User: A tryptophan sits among charged residues on a helical face of my target, a nucleotidyltransferase from Alphaproteobacteria.
The target is: MMHPFYDNKINLEGIKYLFELLSAYQMGTVSLPVLADKLDTARSGLIFPEKEWLDTYCKFWGAIEECNALALDAGQTSVLPEHQQFLDDTVIKLQRFFSNTFPVQNQSKV
My starting 90-residue minibinder is: SGIIRYMVARLRKSVRQNGPPELRPLFDEAVDRLVDRLAELVDRDGTVTAEAFREAVLEVLREVDPELAEEVARFPLLDALAREFEEYTR

Computed backbone of the complex, before any changes:
Amino acid sequence: MMHPFYDNKINLEGIKYLFELLSAYQMGTVSLPVLADKLDTARSGLIFPEKEWLDTYCKFWGAIEECNALALDAGQTSVLPEHQQFLDDTVIKLQRFFSNTFPVQNQSKV
Amino acid sequence: SGIIRYMVARLRKSVRQNGPPELRPLFDEAVDRLVDRLAELVDRDGTVTAEAFREAVLEVLREVDPELAEEVARFPLLDALAREFEEYTR
Repeated sequence: MMHPFYDNKINLEGIKYLFELLSAYQMGTVSLPVLADKLDTARSGLIFPEKEWLDTYCKFWGAIEECNALALDAGQTSVLPEHQQFLDDTVIKLQRFFSNTFPVQNQSKV
Repeated sequence: SGIIRYMVARLRKSVRQNGPPELRPLFDEAVDRLVDRLAELVDRDGTVTAEAFREAVLEVLREVDPELAEEVARFPLLDALAREFEEYTR
């Protein structure tokens, strides 16, 4: 029996939104602070997430928020240059995580 | 653990938003110890009560700076995170 998290329509729409949010960040239409804030807000709207899935998601959010926090501490909203590659890779990995766990929801177009 | 790092990152953000700026580097000094202490608590006890979470966080912060611990103790977020952590470990 599939865990109900993966079959809940609210969660499926939430993951689609999150995938599109990451794409918007990659295109430069969403800033790093906005990305970090919206990833946290959308996470709290997910209905009874599976524990392993949630733990993995929180690792990705944590990496993104660390980049955001260090940039803000340095007085800027853009990622520090030394973190750029790590952040770009993390965003790609998070998109893959969504696709691998919710494959029917990765049909977003840019 | 991703959830532990999430909890610590949420507290760090709250210190930045709600506390005096001088507490920011003190909290940053505590981050690794917080992560380690909470991981040890989960490994030891399995299910971590909200009270145990709160006490572990404040104990670590007191070791760094008592005023930091007093400030964080007043955050409503700390109690909210403690309840969420208990539910996660249940």
How do they meet?

Advisor: All structures here are computed, and every gain, loss or lack of change is an estimate, not a measurement. The binder's first helix lays Y6, A9 and R10 against that tryptophan, target W61. Its N-terminus hydrogen-bonds to target D55, while its C-terminal region reaches target R43 and K51. Each candidate carries one binder replacement and is compared with the running best, initially your starting design.

User: In which direction does R10K shift affinity?

Advisor: Sharply upward, by prediction. Arginine pairs with target D40 and rests against W61, but lies near the target's positive R43. Lysine keeps both favorable contacts without that close approach, so reduced repulsion is a plausible cause. Binder Y6 also shifts its packing from R43 to D40, and A9 eases off W61. R10K is carried forward as the running best.

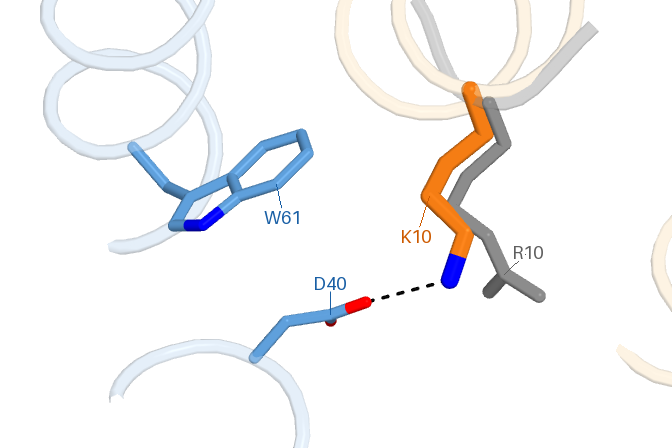
R10K beside target D40 and W61, with the old side chain gray, the new one orange and target residues blue. Here and below, any dashes link polar atoms that lie close in one sampled model; the discussion ignores those that don't recur across predictions.

User: Does I3S tend to improve or spoil binding?

Advisor: It is predicted to spoil it badly. In the first helix, I3 nestles against target L54 and hydrogen-bonds through its backbone to D55. With serine, no reliable bound arrangement emerges, perhaps because a small polar group cannot replace isoleucine's hydrophobic shape.

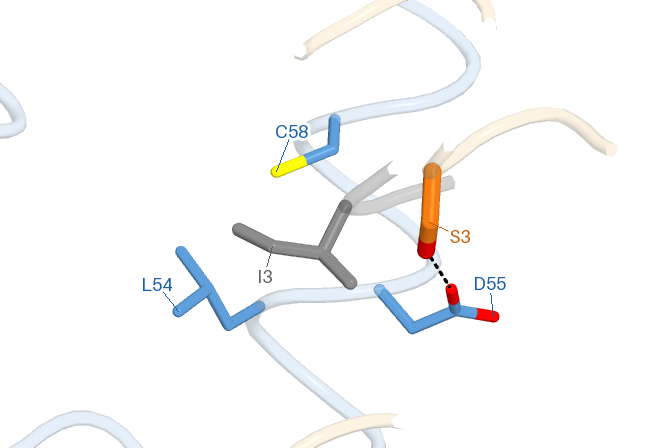
I3S with target L54, D55 and C58.

User: Does E84R favor or disfavor binding?

Advisor: It strongly disfavors modelled binding. E84, in the fifth helix, forms a salt bridge with target R43. Arginine finds no lasting partner, and binder Y6 loses its hydrogen bond to R43 too. The positive R43 probably needs an opposite charge here.

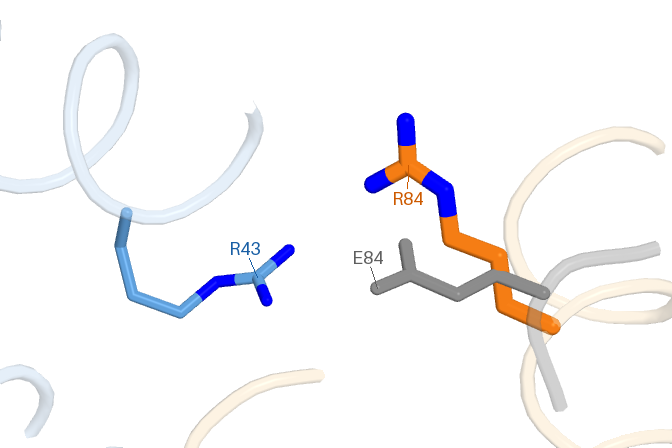
E84R with target R43.

User: Give a verdict on Y6I: tighter, looser or the same?

Advisor: Much looser, as computed. Y6 hydrogen-bonds to target D40 and R43 while lying against D40, C58 and W61. Isoleucine has neither ring nor hydroxyl, which may explain why this candidate has no dependable placement.

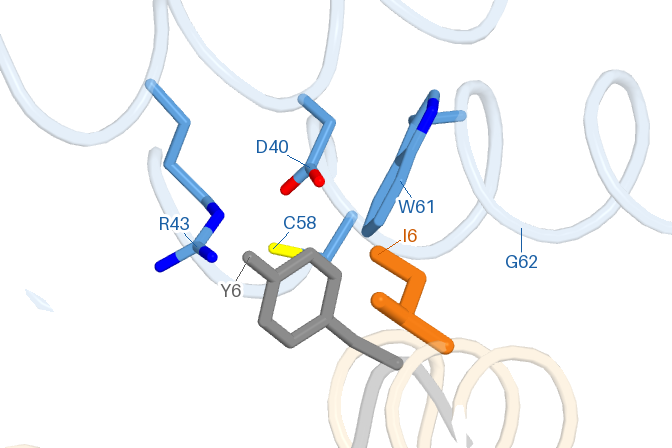
Y6I with target D40, R43, C58 and W61.

User: Would the binder bind better or worse after G2L?

Advisor: Far worse, the predictions say. G2, at the start of the first helix, offers its backbone to target D55. The leucine candidate cannot be positioned with confidence; such a close approach may leave no room for a bulky side chain.

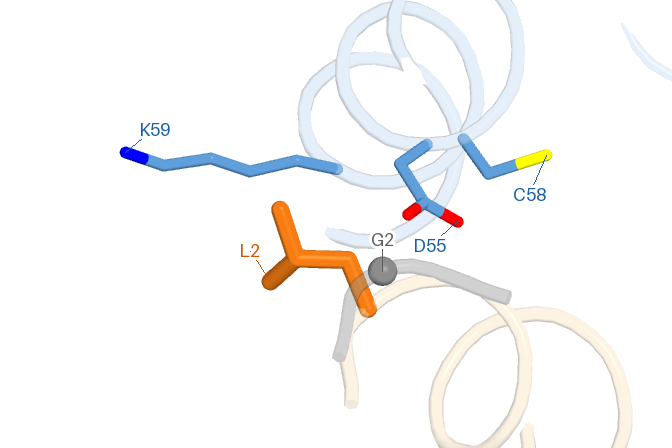
G2L with target D55, C58 and K59.

User: Does the Y88V variant gain or lose affinity?

Advisor: It is expected to lose a great deal. Y88, in the fifth helix, leans on target K51 and makes a backbone hydrogen bond to it. Valine only grazes K51 and L54, and the bond disappears. It is probably too short to cover lysine's hydrocarbon stretch as the ring does.

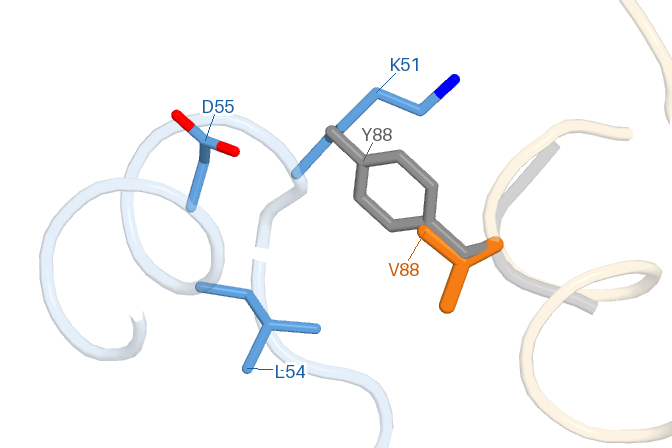
Y88V with target K51, L54 and D55.

User: Which way does Y6H move affinity?

Advisor: Steeply downward, in the model. Histidine is aromatic and can hydrogen-bond, yet the complex becomes uncertain. Its shorter side chain may be unable to reach target D40 and R43 while covering C58 and W61, as tyrosine does.

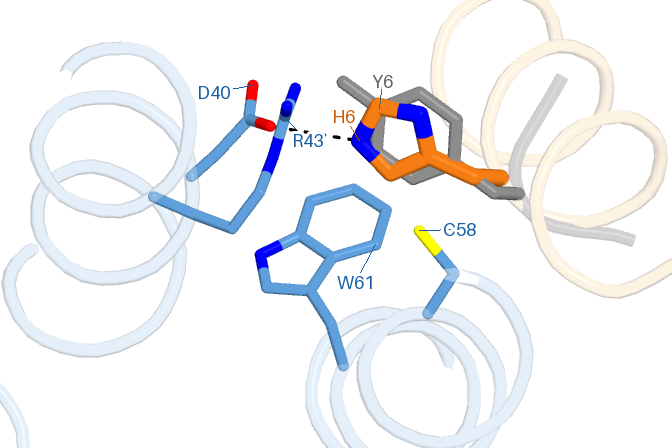
Y6H with target D40, R43, C58 and W61.

User: Is A9G likely to improve binding or spoil it?

Advisor: The prediction is that it spoils it severely. A9 only brushes target W61 and E65, yet glycine leaves no trustworthy binding geometry. Such light contacts hardly explain that; glycine's flexibility may destabilize the first helix.

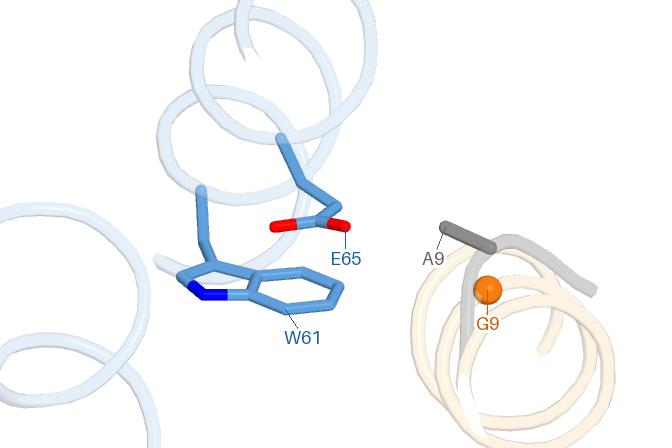
A9G with target W61 and E65.

User: Comment on whether R12L favors binding.

Advisor: It heavily disfavors it, computationally. R12, in the first helix, just skims target A69 and L70. Leucine might seem suited to those hydrophobic neighbors, but no convincing complex forms. The contacts leave this unexplained, though losing a positive charge near an acidic surface could matter.

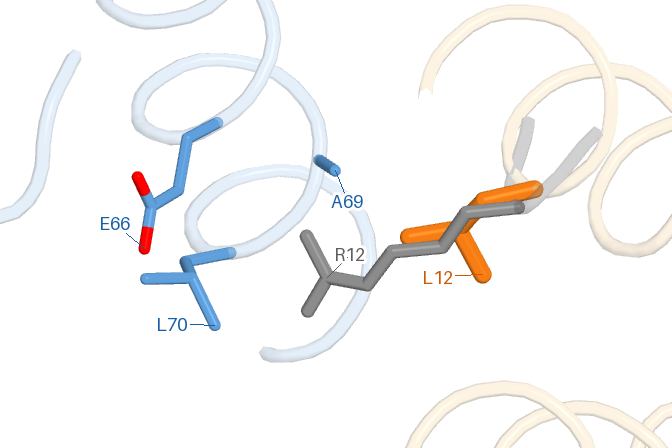
R12L with target E66, A69 and L70.

User: Tighter, looser or the same with Y6N?

Advisor: Predicted binding is far looser, and the binder's position is unresolved. Asparagine can hydrogen-bond, but presumably lacks the reach for target D40 and R43 and the broad ring that meets C58 and W61.

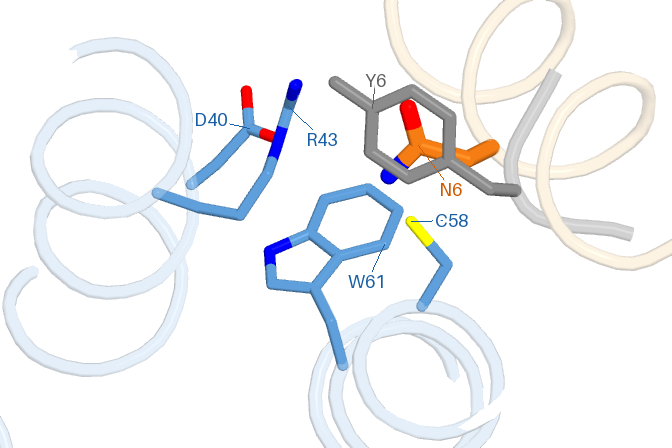
Y6N with target D40, R43, C58 and W61.

User: Is binding better or worse after S1N?

Advisor: Much worse, by the estimate. S1, in the N-terminal loop, hydrogen-bonds to target D55, whereas asparagine makes only glancing contact. Binder Y6 and A9 gain packing against R43 and W61 respectively, while R16 leaves target L72. Serine's compact geometry seems to suit D55 better.

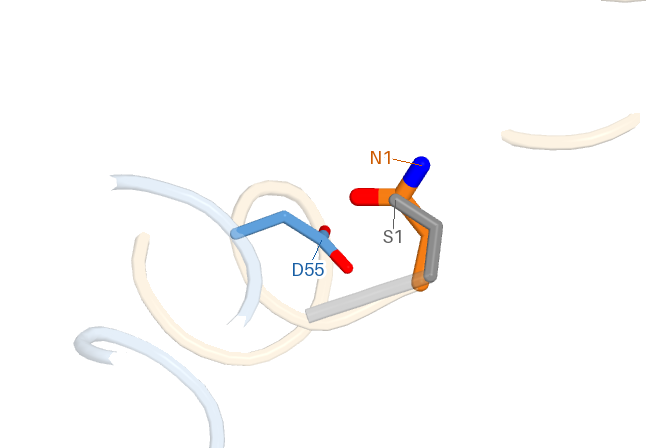
S1N with target D55.

User: Does R12G gain or lose affinity?

Advisor: It loses predicted affinity, plainly though less severely than R12L. The faint contacts with target A69 and L70 vanish, and binder R16 again comes off L72. Both replacements remove arginine's charge, which suggests it contributes more than its light contacts imply.

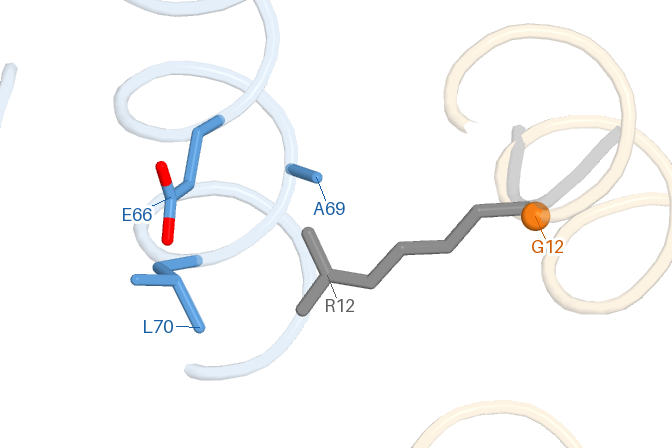
R12G with target E66, A69 and L70.

User: Predict how I3Q shifts affinity.

Advisor: Far downward, as modelled. Glutamine keeps the backbone bond to target D55 and adds a hydrogen bond to R43, against which binder Y6 now also rests. However, the contact with L54 goes. Apparently the new polar bond cannot compensate for isoleucine's fit.

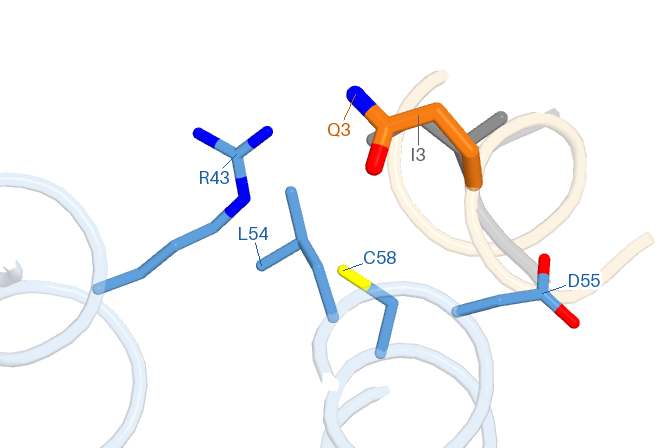
I3Q with target R43, L54, D55 and C58.

User: Does K13R tend to improve or spoil binding?

Advisor: It is predicted to improve it. K13, in the first helix, forms salt bridges with target D37 and E65 and lies against E65. Arginine retains the bridges but drops that packing. No added contact explains the gain, though its broad guanidinium group may span the acids better. K13R joins R10K in the running best.

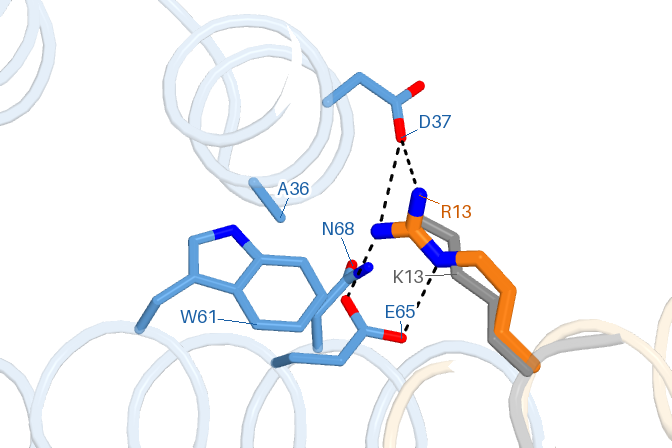
K13R with target D37, W61 and E65.

User: Does I3L favor or disfavor binding?

Advisor: It greatly disfavors computed binding. Both residues make the same backbone bond to target D55, but with leucine, the running best's salt bridge between binder R5 and target E66 is lost. The local contacts do not explain this; isoleucine's particular branching may help seat the helix.

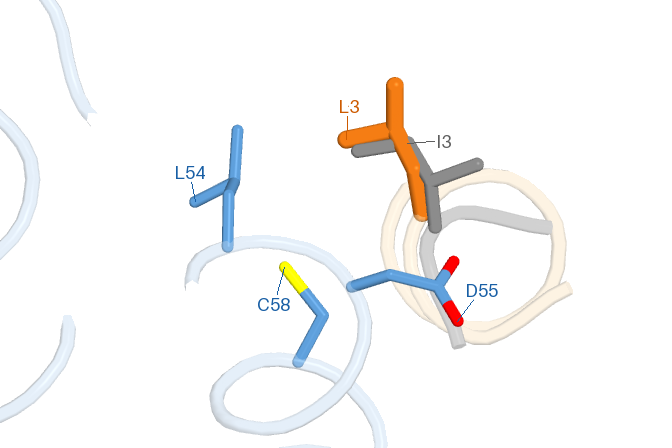
I3L with target L54, D55 and C58.

User: And the verdict on Y6W?

Advisor: Far looser, by prediction. Tryptophan still hydrogen-bonds to target D40 and meets C58 and W61, but merely presses against R43 instead of bonding to it. Binder A9 gains contact with W61, while R5 loses E66. The larger ring probably nudges the helix and cannot copy the hydroxyl's bonding.

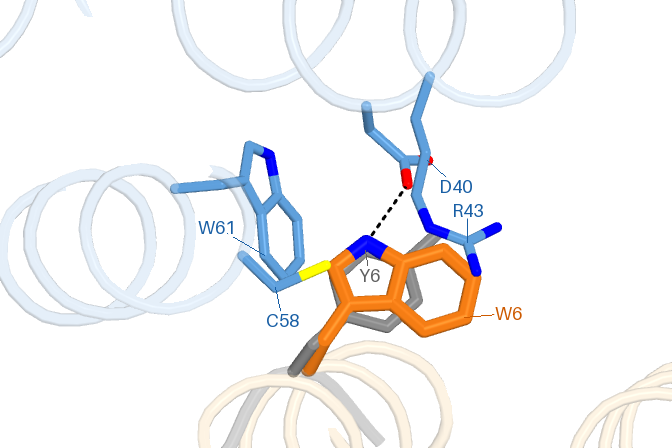
Y6W with target D40, R43, C58 and W61.

User: Which design comes out best, and what does this target want?

Advisor: R10K/K13R, which has a confidently modelled interface and is predicted to bind far better than the start.
Its sequence is: SGIIRYMVAKLRRSVRQNGPPELRPLFDEAVDRLVDRLAELVDRDGTVTAEAFREAVLEVLREVDPELAEEVARFPLLDALAREFEEYTR

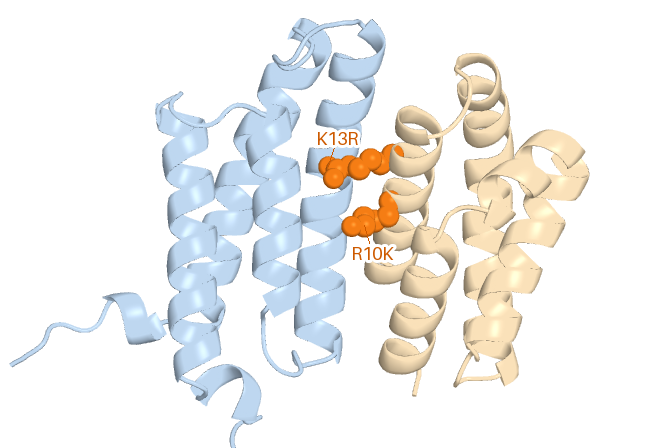
The whole final complex, with the target pale blue, the binder pale orange and side chains that differ from the start as orange spheres.

The predictions favor a first helix that presents positive charges to the target's acids. Binder position 10 prefers lysine, which reaches D40 without crowding R43, while position 13 prefers arginine, between D37 and E65. In the final model, binder R12 also pairs with target D73, and R5 with E66.

At the center, position 6 favors tyrosine over every alternative tried, probably because it combines a ring against target C58 and W61 with hydrogen bonds to D40 and R43. The N-terminus favors serine, glycine and isoleucine, in that order, holding target D55. In the fifth helix, the predictions favor acidic E84 opposite target R43 and aromatic Y88 against K51 and L54.

They argue against bulk at binder position 2, glycine at 9, removing the charge at 12, reversing it at 84 and shrinking the ring at 88 to valine. Even the conservative-looking I3L and Y6W carry large predicted costs.